# Changing a minibinder against an LprI family protein

The surface this binder covers combines a stretch of strand and loop with neighbouring helices, where hydrophobic side chains lie among charged and polar ones. It belongs to the target, a lysozyme inhibitor LprI family protein from Pseudomonadaceae.

Target sequence: MKLLAILAVLALSPSTYASDYFENISGIEFSADSTEKCFNFDSLRTYNCIQHFYTESQEALERTFKRISSEVKRDNTLLTDSQEKWLAFRKSECKLRAASASAFQNPTAQGQLFFEACATELNNERVNKLNSIQLGCDSCLQ

Starting minibinder, 78 residues: QKLSPKQQRVLEGAQEFAEENGIDDFPNEKEMRKIIRDIAKFEGFLLGDPDFELTEEEEDEVLEFLNEFLEERRKKKQ

Predicted complex (target, then binder):
């Protein structure tokens, strides 16, 4: 039995590739590895690029919170309260950033793109924070 | 023959996208239709109108006009 093909595939799959925005349209490649780089495109591609990252970050946050919630064996009131207050913070913070960055000619639409870029950043930070919590382990609540 | 105001807005957005990126042709109808849908979604976003979308028949009509526009662009390059 030879396992070389399996090992080679695993070695070539870096995490940053899975999150990138990529489209090929008429042989023209559009790619970005962050929401900040989305704003370098024309307006349509900026919109699509931001939607890509925002959607993925929302799904990651939901998936992570559901997993952590299922690992809490007793009362999850502290977890749910923390998440509720964090969502309120995200909304206020990203409204603030969007208001300071809105473009003159289409402030509502531009503001929404900046809000979503901000929310993407905060979502990814929150996912990391939730993953760092030691829940559902033998050493917890000793 | 005549496009609705909604269809005309989407067509003009697609024409602008093609001009902005130097696009004279798409490899197939699926890719053209995807761009038409992307433009419709983007125009709805700009207007704050979540119901701004085209039916498949409306897309087909826009696609025909976009094809004519792109053919005229290719002819002018000759």
């Amino acid at each position: 039995m030879k396992l070389l093909a399996i090992l080679a595939v695993l070695a070539l799959s870096p995490s940053t590739y899975a999150s990138d925005y990529f489209e090929n349209i008429s042989g023209i490649e559009f790619s970005a590895d962050s929401t900040e780089k989305c704003f370098n495109f024309d307006s349509l591609r900026t919109y699509n690029c931001i939607q890509h990252f925002y959607t993925e970050s929302q799904e990651a946050l939901e998936r992570t919170f559901k997993r952590i919630s299922s690992e809490v064996k007793r009362d999850n009131t502290l977890l749910t309260d923390s998440q509720e207050k964090w969502l309120a913070f995200r909304k206020s913070e990203c409204k603030l950033r969007a208001a300071s960055a809105s473009a003159f000619q289409n402030p509502t639409a531009q503001g929404q793109l900046f809000f979503e870029a901000c929310a993407t950043e905060l979502n990814n930070e929150r996912v990391n924070k939730l993953n760092s919590i030691q829940l559902g382990c033998d050493s917890c609540l000793q | 023959q005549k496009l609705s105001p909604k269809q005309q807005r989407v067509l003009e957005g697609a024409q602008e996208f093609a001009e902005e990126n130097g696009i004279d042709d798409f490899p197939n109808e699926k890719e053209m239709r995807k761009i038409i849908r992307d433009i419709a979604k983007f125009e709805g976003f700009l207007l704050g109108d979540p119901d701004f979308e085209l039916t498949e028949e409306e897309e087909d009509e826009v696609l025909e006009f976009l094809n004519e526009f792109l053919e005229e662009r290719r002819k002018k390059k000759q």

All structures and binding effects here are computed, and only experiments could confirm them. Each variant is compared with the parent sequence, the best design up to that point.

## F42->W

Problem: Would F42->W disrupt binding to the target?

Solution: Yes, predicted binding is weaker. In binder helix 2, F42 rests against target S43, L44 and Y47. Tryptophan reaches target L113, and binder L46 meets target A109, but the ring leaves L44. The larger side chain seems to fit less well despite the new contacts.

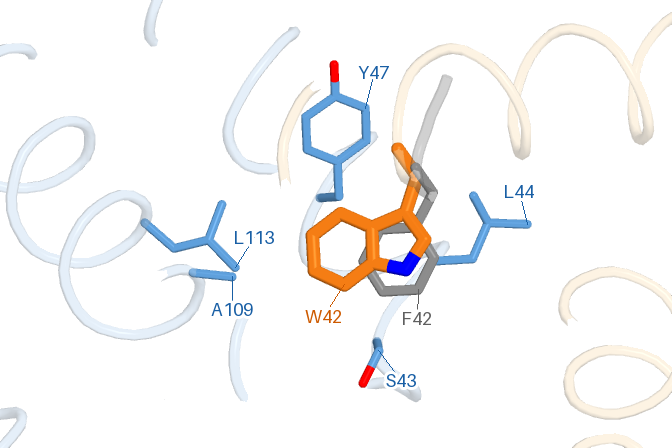
F42->W near target S43, L44, Y47 and L113, with the old side chain gray, the new one orange and target residues blue. These views use one predicted model apiece and draw its polar contacts as dashes; the text counts only contacts that most of the models share.

## F45->I

Problem: If the parent sequence acquires F45->I, which way does binding move?

Solution: Sharply downward, the prediction says. Binder F45, also in helix 2, lies against target Y47, A109, Q112 and L113. With isoleucine, no reliable bound arrangement emerges, suggesting that a short, branched side chain cannot replace the broad ring.

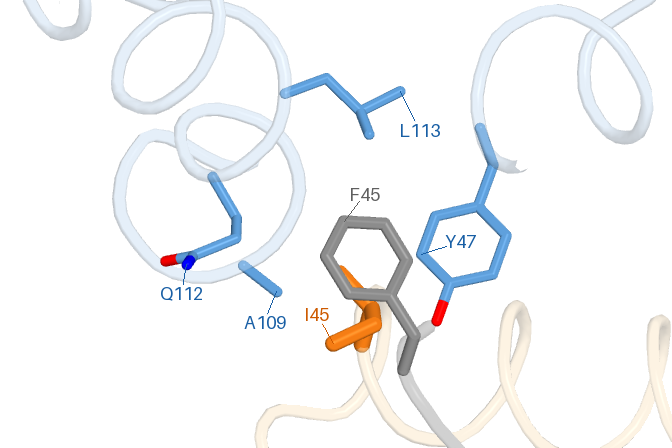
F45->I beside target Y47, A109, Q112 and L113.

## E31->F

Problem: Does E31->F do anything to binding at all?

Solution: Yes, it greatly weakens predicted binding. E31 in binder helix 2 touches target I25 and hydrogen bonds to the backbone of target S26. Phenylalanine cannot make that bond, which may be why the variant has no convincing placement.

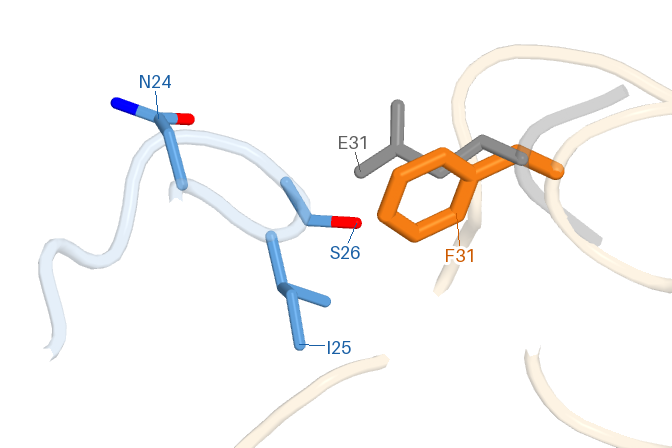
E31->F beside target N24, I25 and S26.

## F26->Q/E31->S

Problem: What does F26->Q/E31->S do to the interaction?

Solution: It loosens the modelled interaction. Both original residues touch target I25, while neither replacement holds a lasting contact. The binder's loop also lets go: I23 leaves target S26 and I28, and binder D25 loses its backbone hydrogen bond to target S26. The two changes' effects cannot be separated.

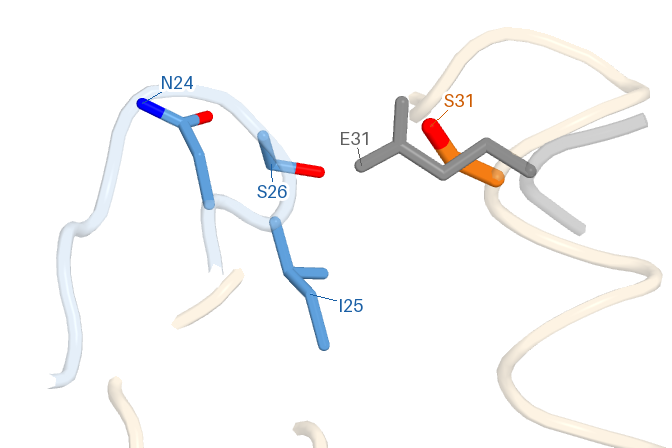
E31->S beside target N24, I25 and S26.

## F45->L

Problem: Is binding worse or better with F45->L?

Solution: Much worse, as computed. Leucine keeps the hydrophobic character, yet the binder cannot be placed with confidence. The patch around target Y47 and L113 probably prefers a flat aromatic face.

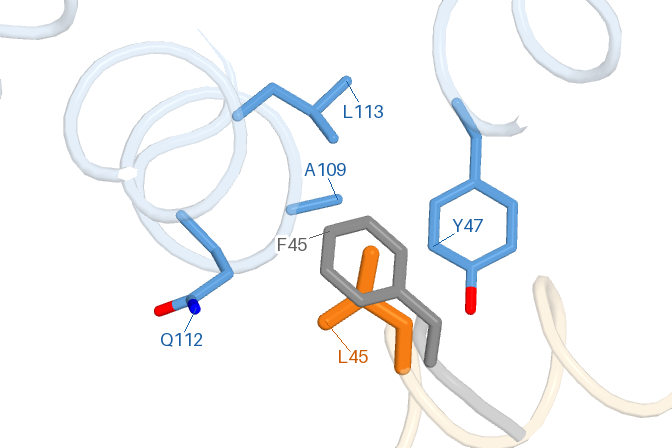
F45->L beside target Y47, A109, Q112 and L113.

## F17->A/F45->Y

Problem: Does the F17->A/F45->Y variant lose or gain affinity relative to the parent sequence?

Solution: It loses much of its predicted affinity, and no dependable complex emerges. Alanine removes the helix 1 ring that covers target I25, D42, L44 and R45, while tyrosine adds a hydroxyl at binder position 45. Either could be responsible.

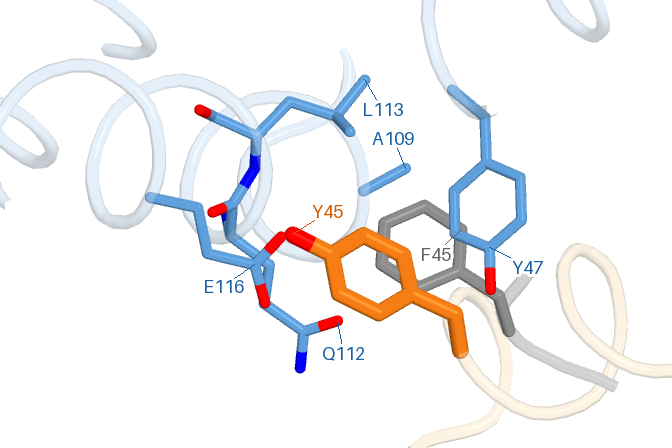
F45->Y beside target Y47, A109, Q112, L113 and E116.

## E31->Y/K41->W

Problem: Would E31->Y/K41->W disrupt binding?

Solution: Yes, severe disruption is predicted, leaving the binder's position uncertain. Tyrosine replaces the carboxylate that bonds to target S26, and tryptophan adds bulk in helix 2 where K41 only grazes target Y47. The result echoes E31->F, though tryptophan may contribute.

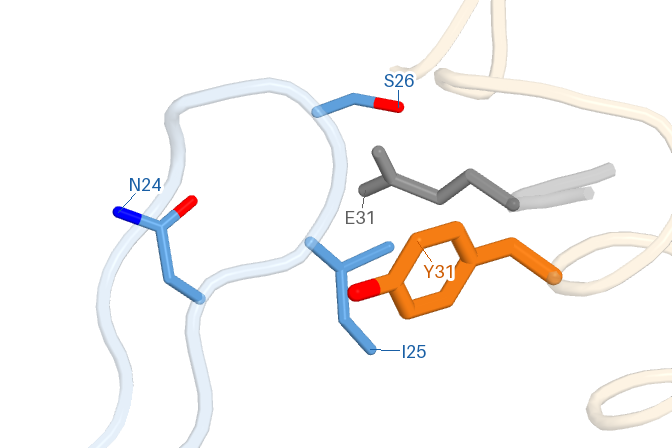
E31->Y beside target N24, I25 and S26.

## L63->M/F65->Y

Problem: Suppose the parent sequence acquires L63->M/F65->Y. Where does binding go?

Solution: Upward, by prediction, and both changes are carried forward. These helix 3 positions have no persistent target contact before or after. Binder P27 now touches target S26, but the contacts do not really explain the gain.

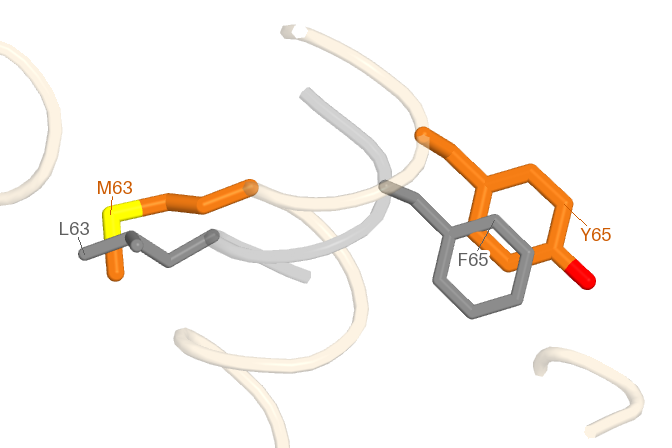
L63->M/F65->Y, with no target residue close enough to be drawn.

## I23->V/F42->H

Problem: Does I23->V/F42->H affect binding at all?

Solution: Yes, it weakens computed binding. In the binder's loop, the shorter valine keeps target S26 but loses I28. Histidine retains the contacts with target S43, L44 and Y47, though its polar ring may suit them less. Binder F17 and E20 also stop packing against target D42. Neither change is tested alone.

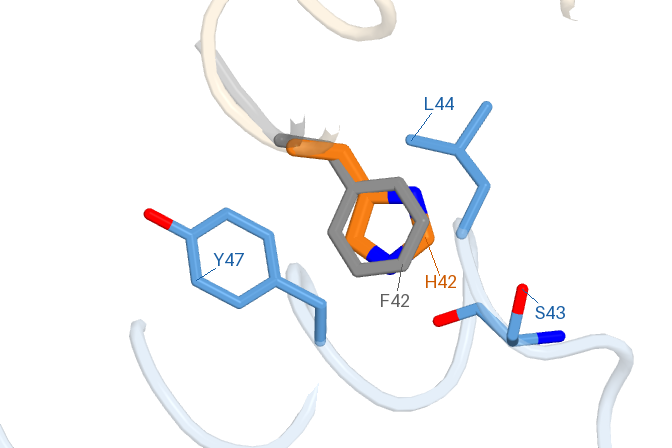
F42->H beside target S43, L44 and Y47.

## E20->K/F42->V

Problem: What does E20->K/F42->V do to the interaction?

Solution: It loosens the predicted interaction drastically, with no trustworthy bound structure. Lysine in helix 1 removes a negative charge near target D42, which should help in principle. Valine, however, takes away the ring against target L44 and Y47, a plausible but unisolated cause.

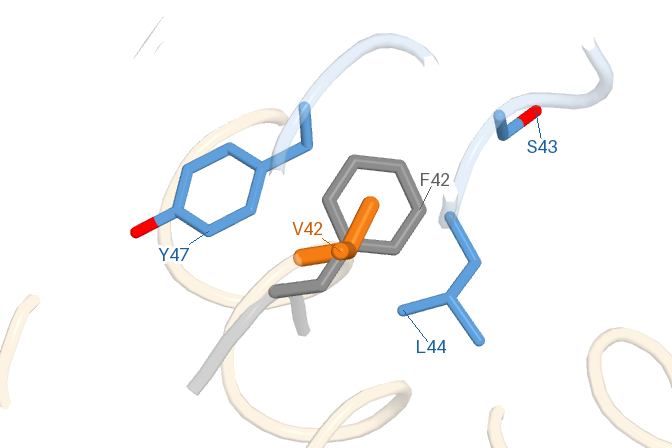
F42->V beside target S43, L44 and Y47.

## P27->A

Problem: Is binding worse or better with P27->A?

Solution: Better, as modelled, so the change joins the parent sequence. The loop proline simply touches target S26, whereas alanine makes a backbone hydrogen bond to it. Binder E31 gains packing against that serine as binder I23 loses it. Alanine has the backbone NH that proline lacks, and more flexibility, which may help the loop settle.

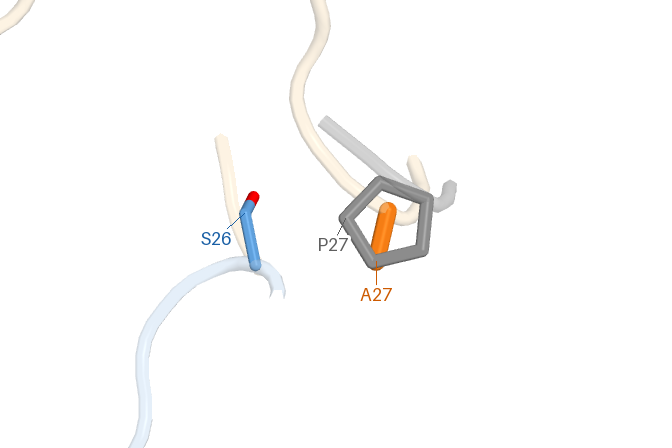
P27->A beside target S26.

## F45->L in the current parent sequence

Problem: Does the F45->L variant of this parent sequence lose or gain affinity?

Solution: It loses predicted affinity, though less dramatically than before. Leucine stays against target Y47, A109 and Q112 but misses L113, consistent with phenylalanine filling this patch more completely.

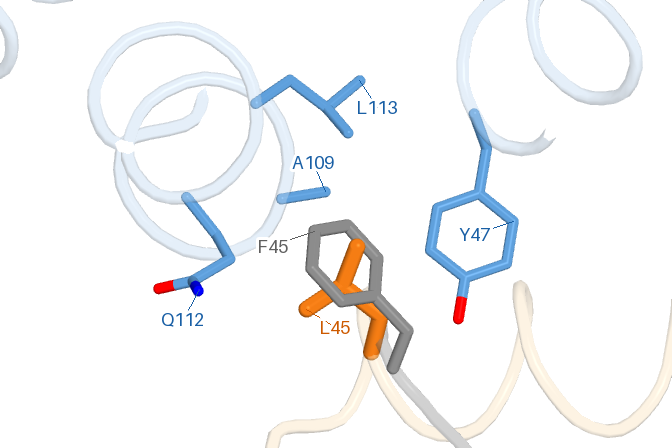
F45->L beside target Y47, A109, Q112 and L113.

## F42->I

Problem: Would F42->I disrupt binding?

Solution: Yes, modelled binding is badly disrupted, and no credible docking remains. This time the loss of the ring is isolated. Isoleucine branches close to the backbone and probably cannot span target S43, L44 and Y47 as phenylalanine does.

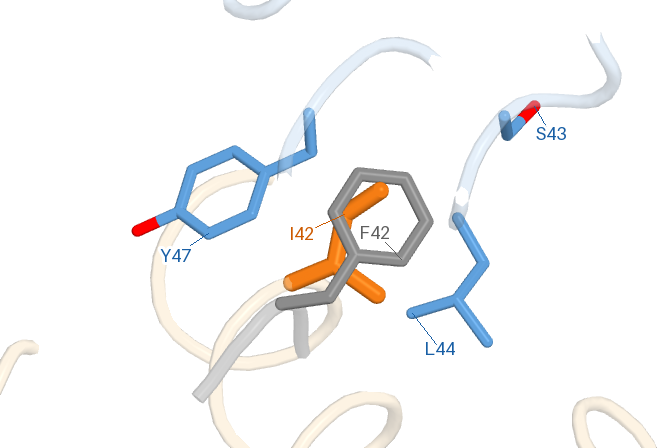
F42->I beside target S43, L44 and Y47.

## F45->E

Problem: If the parent sequence takes on F45->E, which direction does binding move?

Solution: Steeply downward, by prediction. Glutamate touches and hydrogen bonds to target Y47, which binder K41 now also contacts, but it gives up target A109, Q112 and L113 and sits near target E116. Lost packing and charge repulsion likely outweigh the new bond.

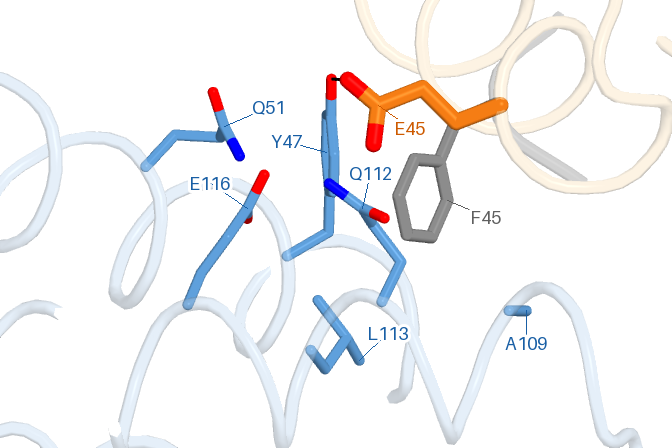
F45->E beside target Y47, A109, Q112, L113 and E116.

## N21->D

Problem: Does N21->D do anything to binding?

Solution: Yes, it is expected to weaken it greatly. N21 in binder helix 1 touches target F30 and hydrogen bonds to target D42. Aspartate has nearly the same shape but replaces a hydrogen bond donor with a negative charge, probably repelling D42. Binder I23, E31 and D38 also lose packing against target I28, S26 and L44, respectively.

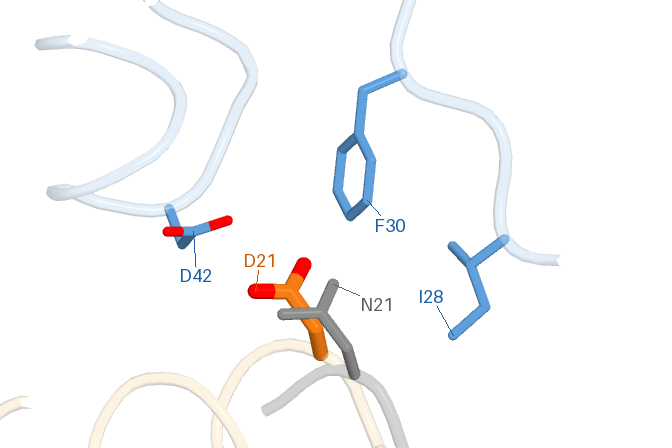
N21->D beside target I28, F30 and D42.

## I39->A

Problem: What does I39->A do to the interaction?

Solution: It tightens the predicted interaction and is kept. Alanine in helix 2 still touches target L44. Binder K34 gains target I25, while binder D38 and F45 lose packing against target L44 and A109, respectively. The smaller side chain may let the helix seat more comfortably, though these mixed shifts leave the cause open.

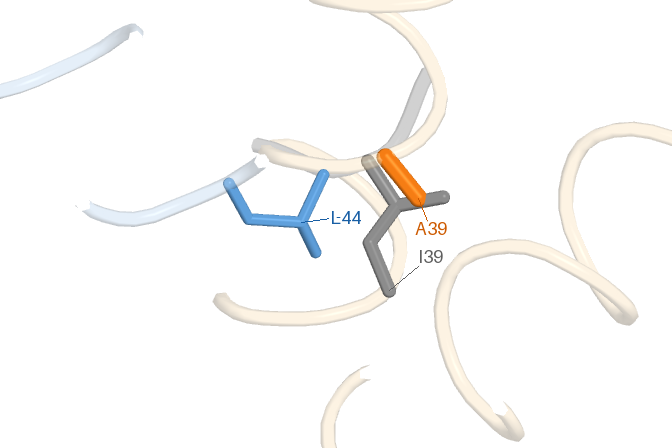
I39->A beside target L44.

## F26->S

Problem: Is binding worse or better with F26->S?

Solution: Worse, as computed. Serine loses the loop ring's contact with target I25, and binder E31 slips off I25 too, although binder F45 regains target A109. Together with the earlier variant containing F26->Q, this suggests that I25 needs hydrophobic cover.

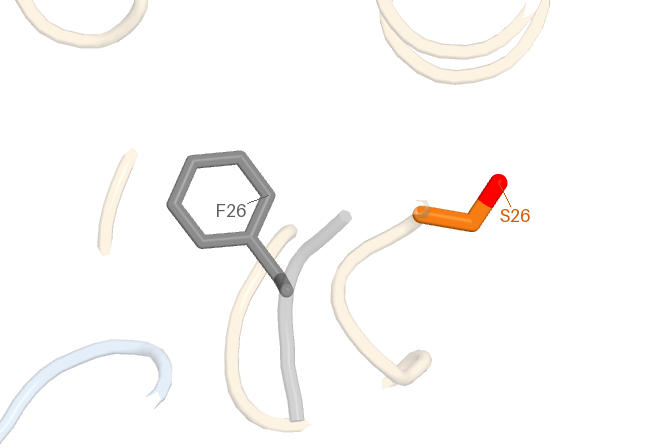
F26->S, with the old binder laid onto the new pose and no target residue close enough to be drawn.

## F17->M

Problem: Does the F17->M variant lose or gain affinity relative to the parent sequence?

Solution: Neither; predicted affinity is about the same, and the parent sequence keeps F17. Methionine holds target I25, D42 and L44 but loses F30 and R45. Binder E20 no longer sits close to the like charge of target D42, which may offset the lost packing.

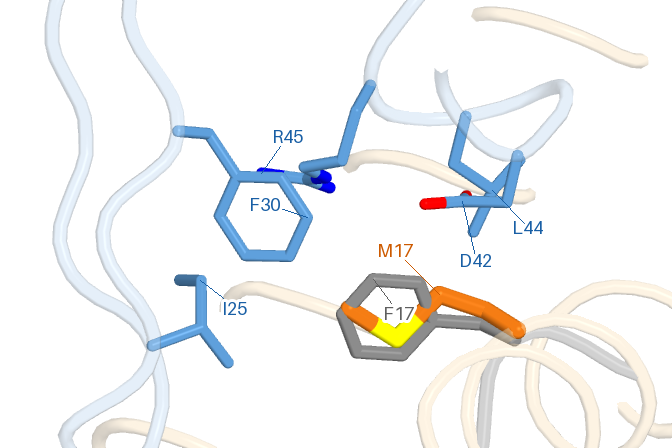
F17->M beside target I25, F30, D42, L44 and R45.

## P27->A/I39->A/L63->M/F65->Y

The best design carries these four changes. It is predicted to bind far better than the starting design, with a confidently modelled interface.

Final sequence: QKLSPKQQRVLEGAQEFAEENGIDDFANEKEMRKIIRDAAKFEGFLLGDPDFELTEEEEDEVMEYLNEFLEERRKKKQ

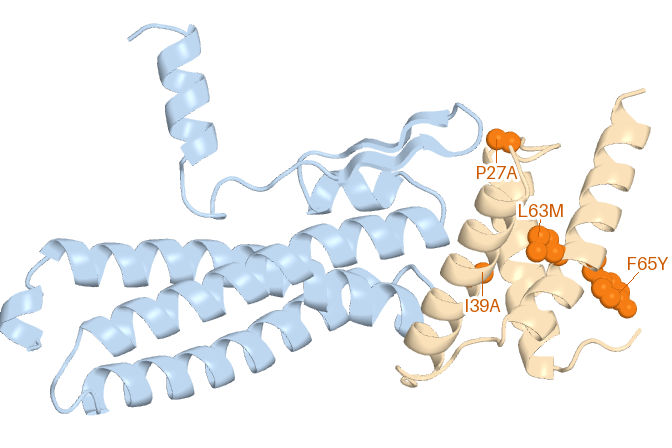
The whole final complex, with the target pale blue, the binder pale orange and side chains that differ from the start as orange spheres.

## What this target wants from a binder

The predictions favor phenylalanine at binder positions 42 and 45, the first against target S43, L44 and Y47, the second against target Y47, Q112 and L113. Around target I25 and S26, they favor hydrophobic F26 and hydrogen bonding E31 on the binder. Near target D42, they prefer a neutral amide at binder position 21, while position 17 accepts phenylalanine or methionine. Binder K34 and D38 form modelled salt bridges with target E23 and R45, respectively, though no variant tests them.

The predicted gains lie around these anchors: alanine at binder positions 27 and 39, and the unexplained M63 and Y65 pair away from the interface. On the binder, the predictions argue against aliphatic replacements at 42 or 45, tryptophan at 42, aromatic rings at 31, polar residues at 26, and negative charge at 21 or 45, where it faces target D42 or E116.